The target is a UVR domain-containing protein from Pentapetalae, possibly just one domain of it: MTRIRSIKEEIDGVNEDMEAAERAYDLSRAAELKYGTLMSLQRHLGEAEKNLSEYRKSGKYFLREEVTDLDIAEIVNK

The starting binder is an antibody Fv with one heavy and one light variable domain: VH: EVQLVESGGGLVQPGGSLRLSCAASGYIFDDHMNHWVRQAPGKGLEWIGGIFPEIGVAIFSPKFKGRFTISADTSKNTAYLQMNSLRAEDTAVYYCARDSDDGNLAYWGQGTLVTVSS VL: DIQMTQSPSSLSASVGDRVTITCRASSSYSFLDSHWYQQKPGKAPKLLIYSTYNLQSGVPSRFSGSRSGTDFTLTISSLQPEDFATYYCQQDYAGYTFGQGTKVEIK

Predicted complex (target, then binder):
């Protein structure tokens, strides 16, 4: 959940940056954002969604993210 | 079996140009990004850039923009690295690699040596 | 882009030792992964670990990967003579960035 949300938020920011580059006629930057940055994020999103689906089917919830989420929660509690 | 074979390396003088080729087989060439990575003698790996062969769009590490270009011929399943205004620090083994769906470089060629020297 | 700062630059260890190599990312994105490669002299790099945790097919189970915050770690649980090599990390967000490498020497 947190990983997928973070990727989606970054995608939204990259889309805004890409549209701004197009409005400024900076077509080289728009291409780098579209074919470099955005495609990388979409690949990571697809992997994160696939991993979440596999964890839910296997019953091994939070195997990859459990330490990160638990570490954050433990720090906040103390 | 995925195979990548680099060619075109050799000795070239400073200021010269050289074109490297990467012949690909064992997969659908158009479906995967093709990358160039170099390694100077005794040094680490350095990503140069990559190309999406189907659409002909190349992206580069900021260090290499301007002197190096990447192209692909989808009819020959071959990617190219054009290197211009070569300098001694461009002496390296040049690898081509295919990206995987996970953002890693699982498939590498054997490398081709480029030596820039008088 | 994201820089990967790898440490140590080299190490020397005995057969059977536990070896740990670390890459620190310059950014804290939760989705960031590291891939790990082994390279022997005169050979192309060989993928060991992909997406931080996953062992590549055919790689011995003594290799493992982990992450804590911005630190990505490759561990060799019991060093073998064939593990003499240089190891590299790599990230793939907004370009491809390698760590500078860690040379592992076997005594």

The site is mostly helical. It offers hydrophobic side chains such as target I7, Y35, M39 and L41, small residues such as target G36, T37 and S40, and a histidine, target H44. Its charged residues include target R3, E10, E32, R43, E47 and, in a loop, D71. Numbering is sequential along each chain and follows no antibody scheme.

Every structure and every effect on binding described here is computed, not measured. Each round makes one or more swaps in the best design so far, called the reference, and compares the result with it. The first reference is the starting Fv, which cannot be placed on the target with confidence.

Round 1 tries heavy G103Y, and predicted binding stays put. The swap replaces a flexible glycine in CDR-H3 with a large aromatic residue. Neither version has a dependable pose, so there is no telling what the ring meets. The reference is unchanged.

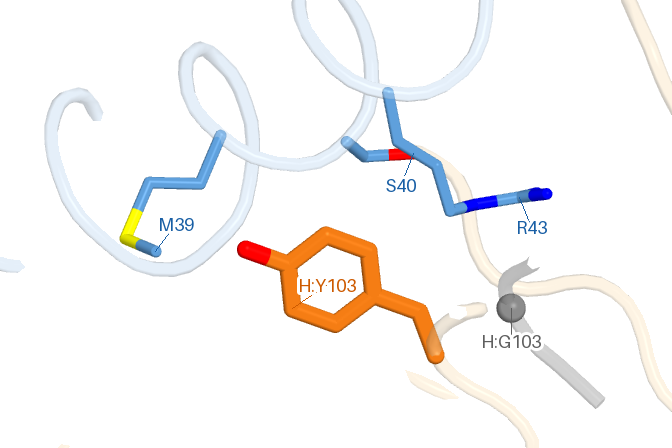
Heavy G103Y is shown with the old residue in gray, the new side chain in orange and target M39, S40 and R43 in blue. These views use one predicted model apiece and draw its polar contacts as dashes; only those that persist from model to model count as bonds in the text.

With light Y93F in round 2, the binder is expected to bind about as tightly. This CDR-L3 swap keeps the ring and removes the hydroxyl. Because the placement remains uncertain, the tie says little about whether that hydroxyl could be useful. The tyrosine stays.

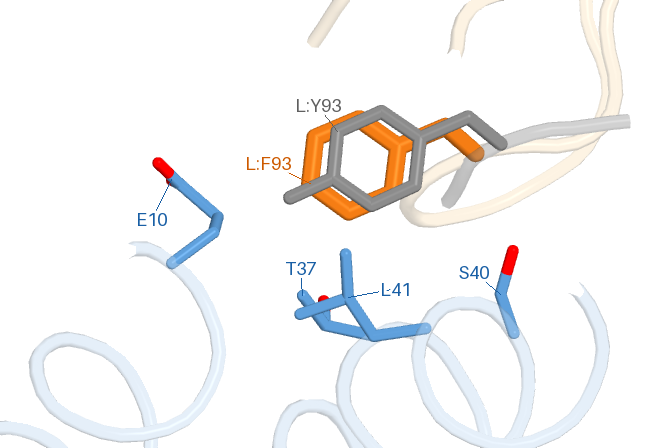
Light Y93F appears with target E10, T37, S40 and L41.

For the heavy V57T variant of round 3, the modelled interface binds worse. Threonine has nearly the shape of valine but trades a methyl for a hydroxyl. This CDR-H2 position may therefore prefer a nonpolar side chain, though no reliable contacts confirm it. Valine is kept.

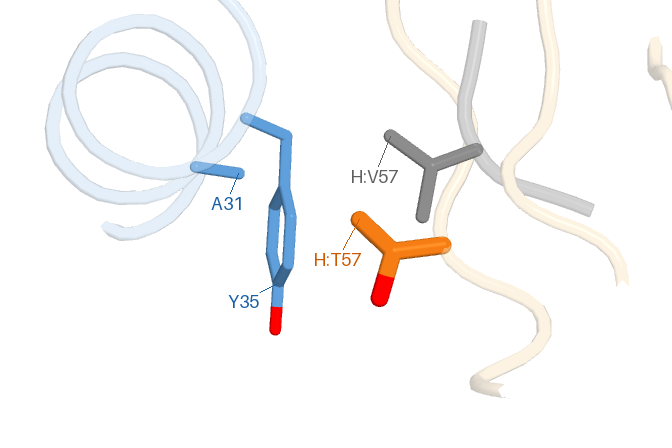
Heavy V57T is drawn with target A31 and Y35.

In round 4, light F31L+A94R is predicted to disfavor binding. CDR-L1 loses an aromatic ring while CDR-L3 gains a long, positive side chain. Either could be responsible, and the pose is too uncertain to separate them. Both swaps are dropped.

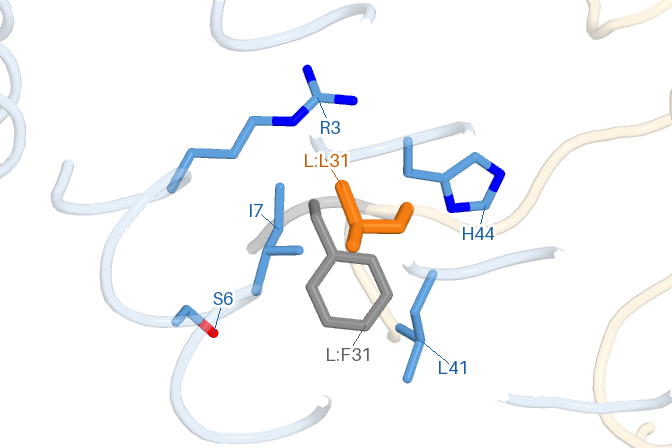
Light F31L is shown with target R3, S6, I7, L41 and H44.

Round 5 tests light Y29W. Predicted verdict: neutral. A larger aromatic seems tolerated at this CDR-L1 position, but it does not settle the binder on the target, so the reference keeps tyrosine.

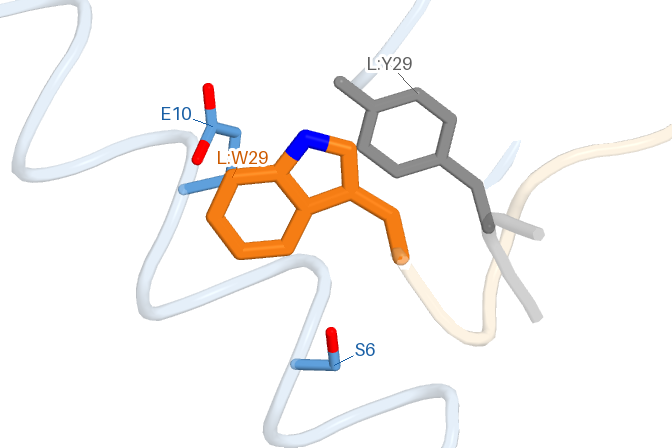
Light Y29W appears alongside target S6 and E10.

With light S51R+N54D in round 6, computed binding goes down. Two small, neutral, polar residues in CDR-L2 become charged, one positive and one negative. Charges are costly to bury without a partner, but no trustworthy pose shows whether that happens here. The pair is discarded.

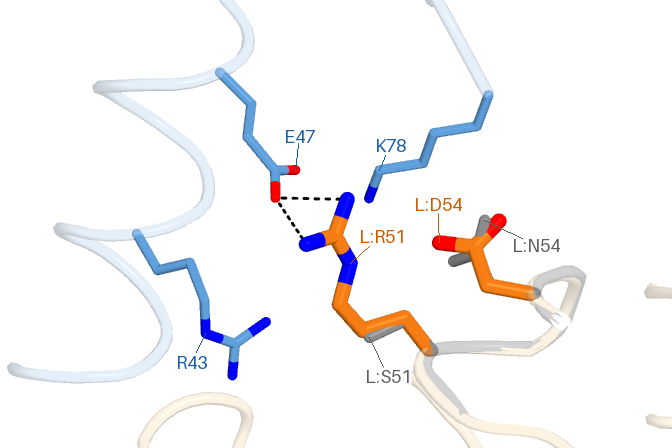
Light S51R+N54D is shown with target R43, E47 and K78, the old binder laid onto the new pose.

Round 7 makes light N54S, and the binder is expected to hold on about as tightly as before. Serine keeps this CDR-L2 position small, polar and uncharged, which may be why so little changes. The pose is still unresolved, and the reference stands.

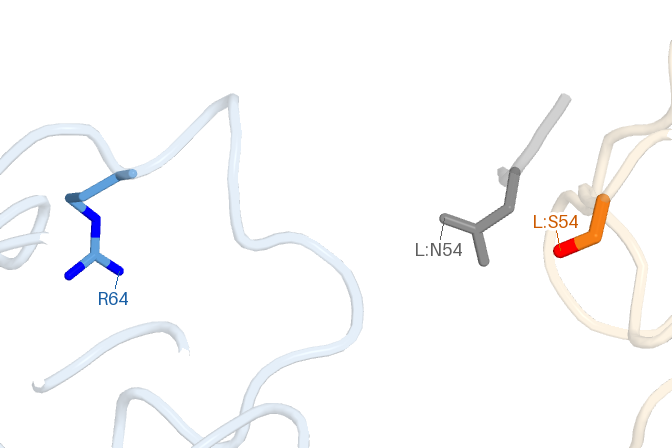
Light N54S is drawn with target R64.

For heavy D99E in round 8, the predicted interface binds much the same. The swap keeps a negative charge in CDR-H3 and extends it by one methylene. The extra reach produces no convincing placement, and aspartate is retained.

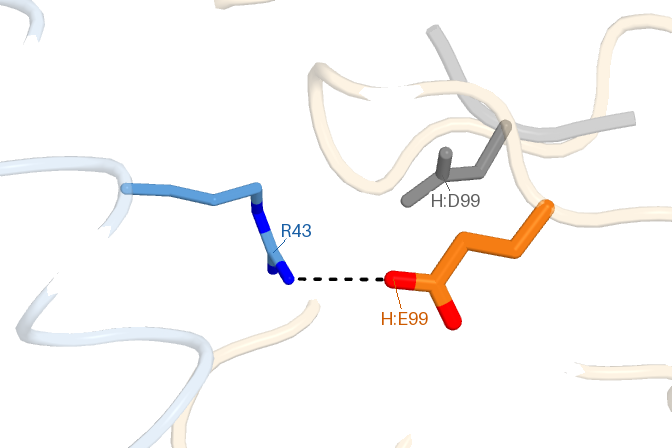
Heavy D99E appears with target R43.

Round 9 combines heavy D102P+light N54R, which is computed to disfavor binding. Proline removes a charge and restricts the CDR-H3 backbone, while arginine adds bulk and positive charge to CDR-L2. With two changes and no settled pose, the loss cannot be assigned to either. Neither is carried forward.

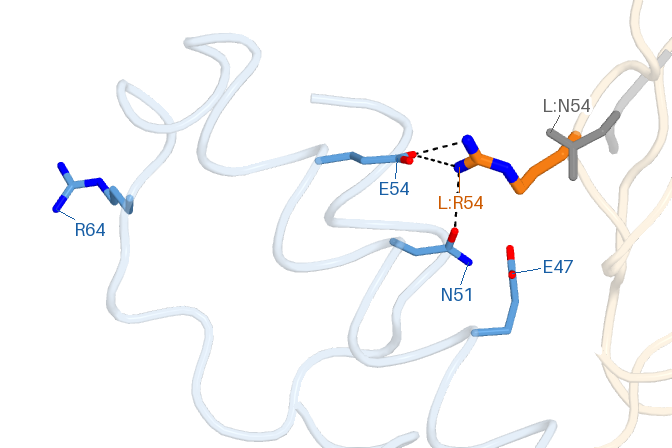
Light N54R is shown with target E47, N51, E54 and R64.

Round 10 tests heavy F52W. Computed verdict: neutral. Enlarging this CDR-H2 aromatic offers more surface for packing, yet the placement is as doubtful as before. The starting Fv remains the reference.

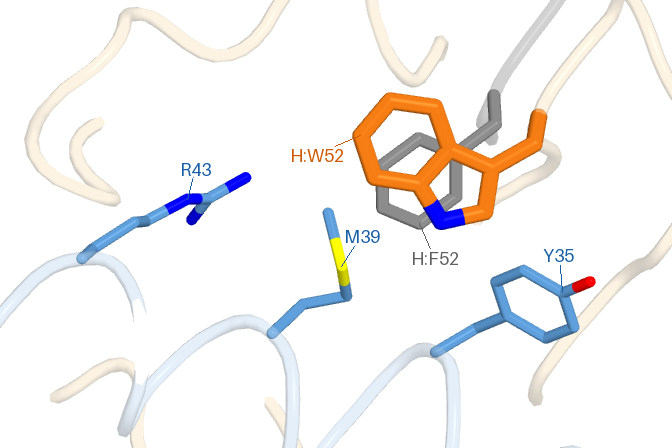
Heavy F52W is drawn with target Y35, M39 and R43.

With heavy D102L in round 11, predicted binding goes up. The binder now takes a confident pose, in which the new CDR-H3 leucine just grazes target R43. So slight a contact does not explain the gain. Shedding a charge from an acidic loop may help, or leucine may favor a better loop shape. Proline also removed that charge in round 9, but it brought a backbone restriction and a second swap. The leucine variant becomes the reference.

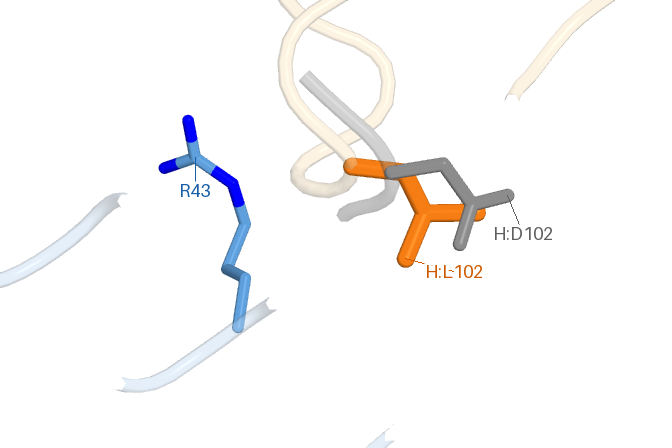
Heavy D102L is shown with target R43, the old binder laid onto the new pose.

With light Y29I in round 12, the binder is expected to bind far less tightly. In the reference, this CDR-L1 tyrosine lies against target E10. With isoleucine, the whole complex loses its reliable placement. A broad ring can probably cover the glutamate's methylenes in a way that a short, branched side chain cannot. That would fit the tolerance of tryptophan in round 5, although the binder had no settled pose then. Tyrosine stays.

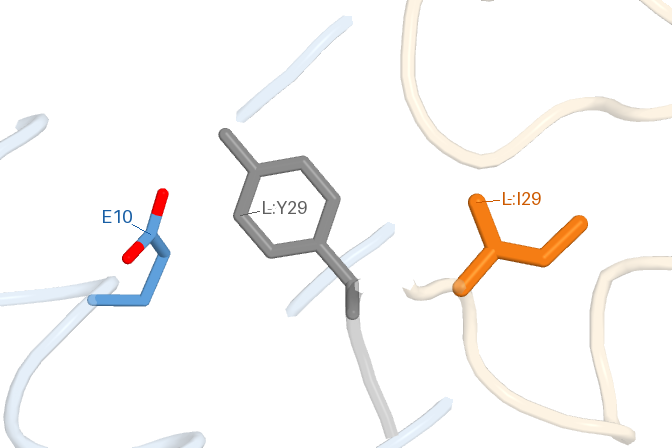
Light Y29I is shown with target E10, the variant laid onto the earlier design's pose.

For the light A94Q variant of round 13, the modelled interface binds better. The CDR-L3 alanine makes a backbone-to-backbone hydrogen bond with target G36, whereas glutamine only brushes target G36 and T37. Locally that looks like a poor trade, but the neighboring light Y93 now packs against target E10. The benefit may come from a small shift of the loop, so it pays to inspect the residues around a swap. Light Q94 joins heavy L102 in the reference.

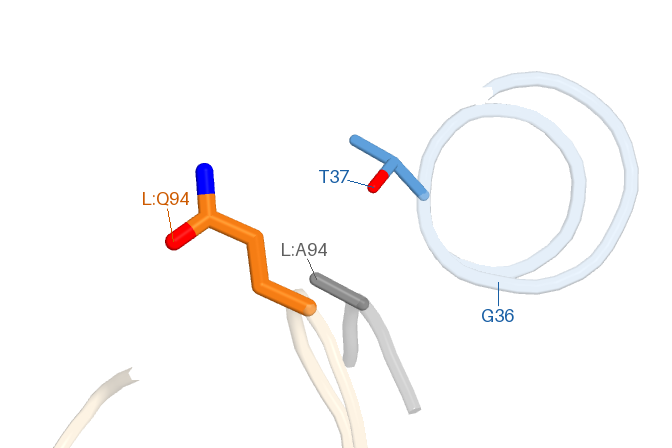
Light A94Q appears with target G36 and T37.

Round 14 returns to heavy G103Y, which is now predicted to disfavor binding strongly. The CDR-H3 glycine makes only glancing contact with target R43. Tyrosine presses against target M39, S40 and R43, and heavy I59 gains packing against target G36, but light D92 loses its hydrogen bond to target S40.

The ring plausibly intrudes on a polar contact worth more than the added packing. The same swap was neutral in round 1, which shows how much an outcome depends on the design that receives it. Glycine is kept.

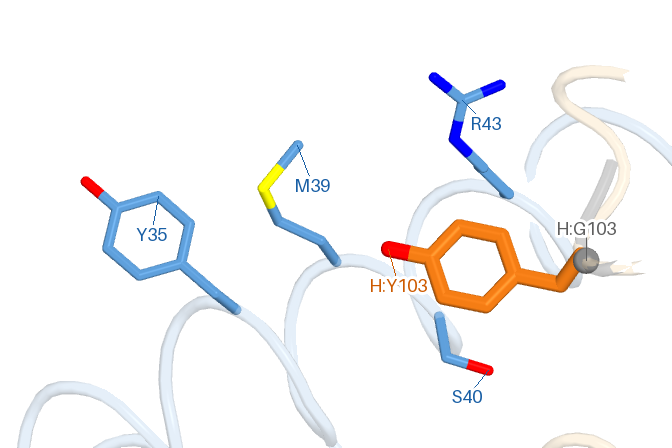
Heavy G103Y is drawn with target Y35, M39, S40 and R43.

Round 15 tests light Y29H+Q94G. Predicted verdict: loss. In CDR-L1, the smaller histidine hardly reaches target E10, against which tyrosine packs. In CDR-L3, glycine keeps the faint contacts with target G36 and T37 and adds another with target S40. Light S30 also loses a hydrogen bond to target S6. A weakened CDR-L1 would agree with round 12, but glycine could loosen CDR-L3 too, and the pair does not separate these effects. The reference stands.

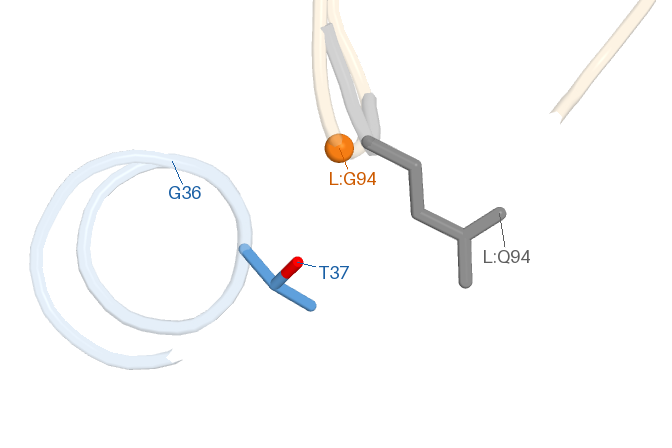
Light Q94G is shown with target G36 and T37.

With heavy E54K+light D33S in round 16, computed binding goes up. Heavy position 54, in CDR-H2, has no consistent target contact with either charge. Light D33, in CDR-L1, forms a salt bridge with target R3 and both hydrogen-bonds to and packs against target H44, but it also sits near the negative target E47. Serine gives up all of this except a slight touch on target H44. Meanwhile, light Y53 gains a hydrogen bond and packing with target D71.

Relief of the repulsion may outweigh the lost salt bridge, although the heavy-chain charge reversal could contribute indirectly. Neither swap is tested alone, and both enter the reference.

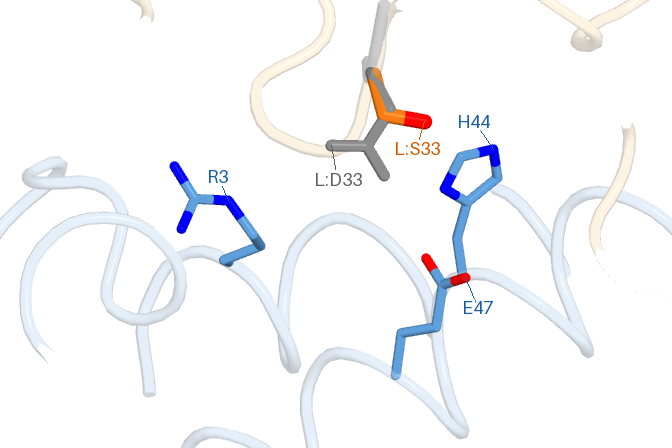
Light D33S appears with target R3, H44 and E47.

With heavy F52D+I55E in round 17, the binder is expected to bind more tightly. Both positions lie in CDR-H2, where heavy F52 rests against target Y35 and M39, and heavy I55 against target Y35. The new aspartate gives up the methionine contact but still packs against the tyrosine and adds a hydrogen bond to it. The glutamate only skims that tyrosine. Elsewhere, heavy M33 gains packing with target Y35, heavy I59 meets target A31, and light Q94 forms the backbone hydrogen bond to target G36 once made by alanine.

A tyrosine offers a hydroxyl as well as a ring, so a short polar partner among nonpolar neighbors may suit target Y35 better than hydrophobic bulk alone. The credit belongs to the pair, and both swaps are kept.

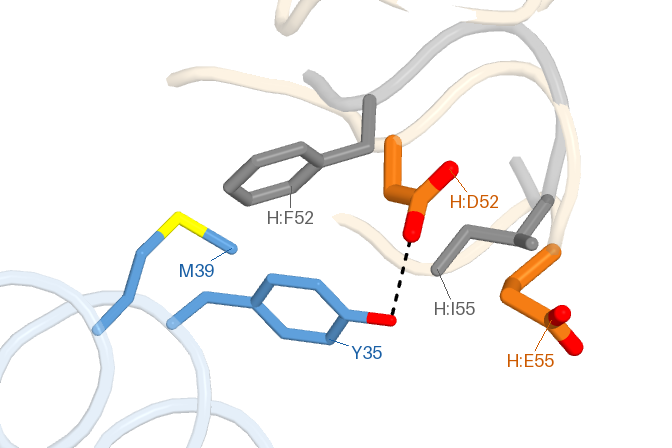
Heavy F52D+I55E is drawn with target Y35 and M39.

The best design overall carries heavy F52D+E54K+I55E+D102L and light D33S+A94Q. It is predicted to bind far better than the starting Fv, and its interface is modelled with confidence.

Its sequence is: VH: EVQLVESGGGLVQPGGSLRLSCAASGYIFDDHMNHWVRQAPGKGLEWIGGIDPKEGVAIFSPKFKGRFTISADTSKNTAYLQMNSLRAEDTAVYYCARDSDLGNLAYWGQGTLVTVSS VL: DIQMTQSPSSLSASVGDRVTITCRASSSYSFLSSHWYQQKPGKAPKLLIYSTYNLQSGVPSRFSGSRSGTDFTLTISSLQPEDFATYYCQQDYQGYTFGQGTKVEIK

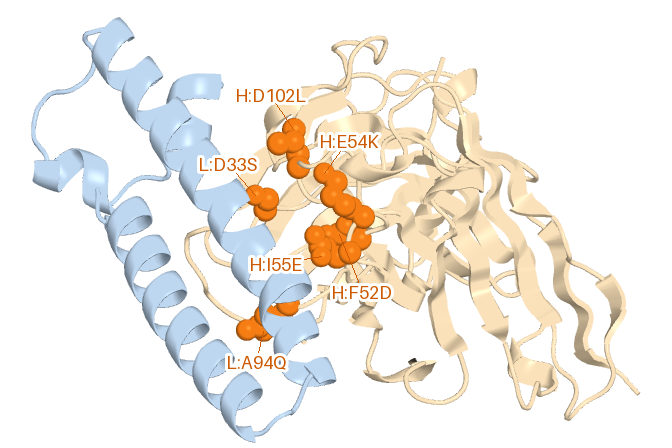
The whole final complex shows the target in pale blue and the binder in pale orange, with side chains that differ from the start as orange spheres.

Against this target, the predictions favor a heavy chain that surrounds target Y35. Nonpolar heavy M33, V57 and I59 supply packing, and the short, polar heavy D52 adds a hydrogen bond. Heavy I59 also covers target A31 and E32, while the positive framework residue heavy K65 forms a salt bridge with target E32. In CDR-H3, the predictions prefer leucine to aspartate at heavy 102 and glycine to tyrosine at heavy 103, though neither position is a main contact.

On the light chain, they favor aromatics backed by well-placed polar groups. Light Y29 lies against target E10, and light Y93 hydrogen-bonds to that glutamate while covering target T37 and L41. Light F31 packs against target I7, L41 and H44. Light Y53 spans target D71, A73, E74 and N77, with a hydrogen bond to the aspartate. The acidic light D92 makes a salt bridge with target R43 and hydrogen bonds with target S40 and H44. Small, neutral residues suit light 33 and 51, with light S51 hydrogen-bonding to target E47, and the backbones of light S30 and Q94 bond to target R3 and G36 respectively.

The predictions argue against shrinking the aromatic at light 29 and against bulk at heavy 103 that disturbs the bond between light D92 and target S40. More tentatively, they disfavor a polar side chain at heavy 57 and a negative charge beside target E47. Extra contact at one position is expected to help only if the rest of this interface can accommodate it.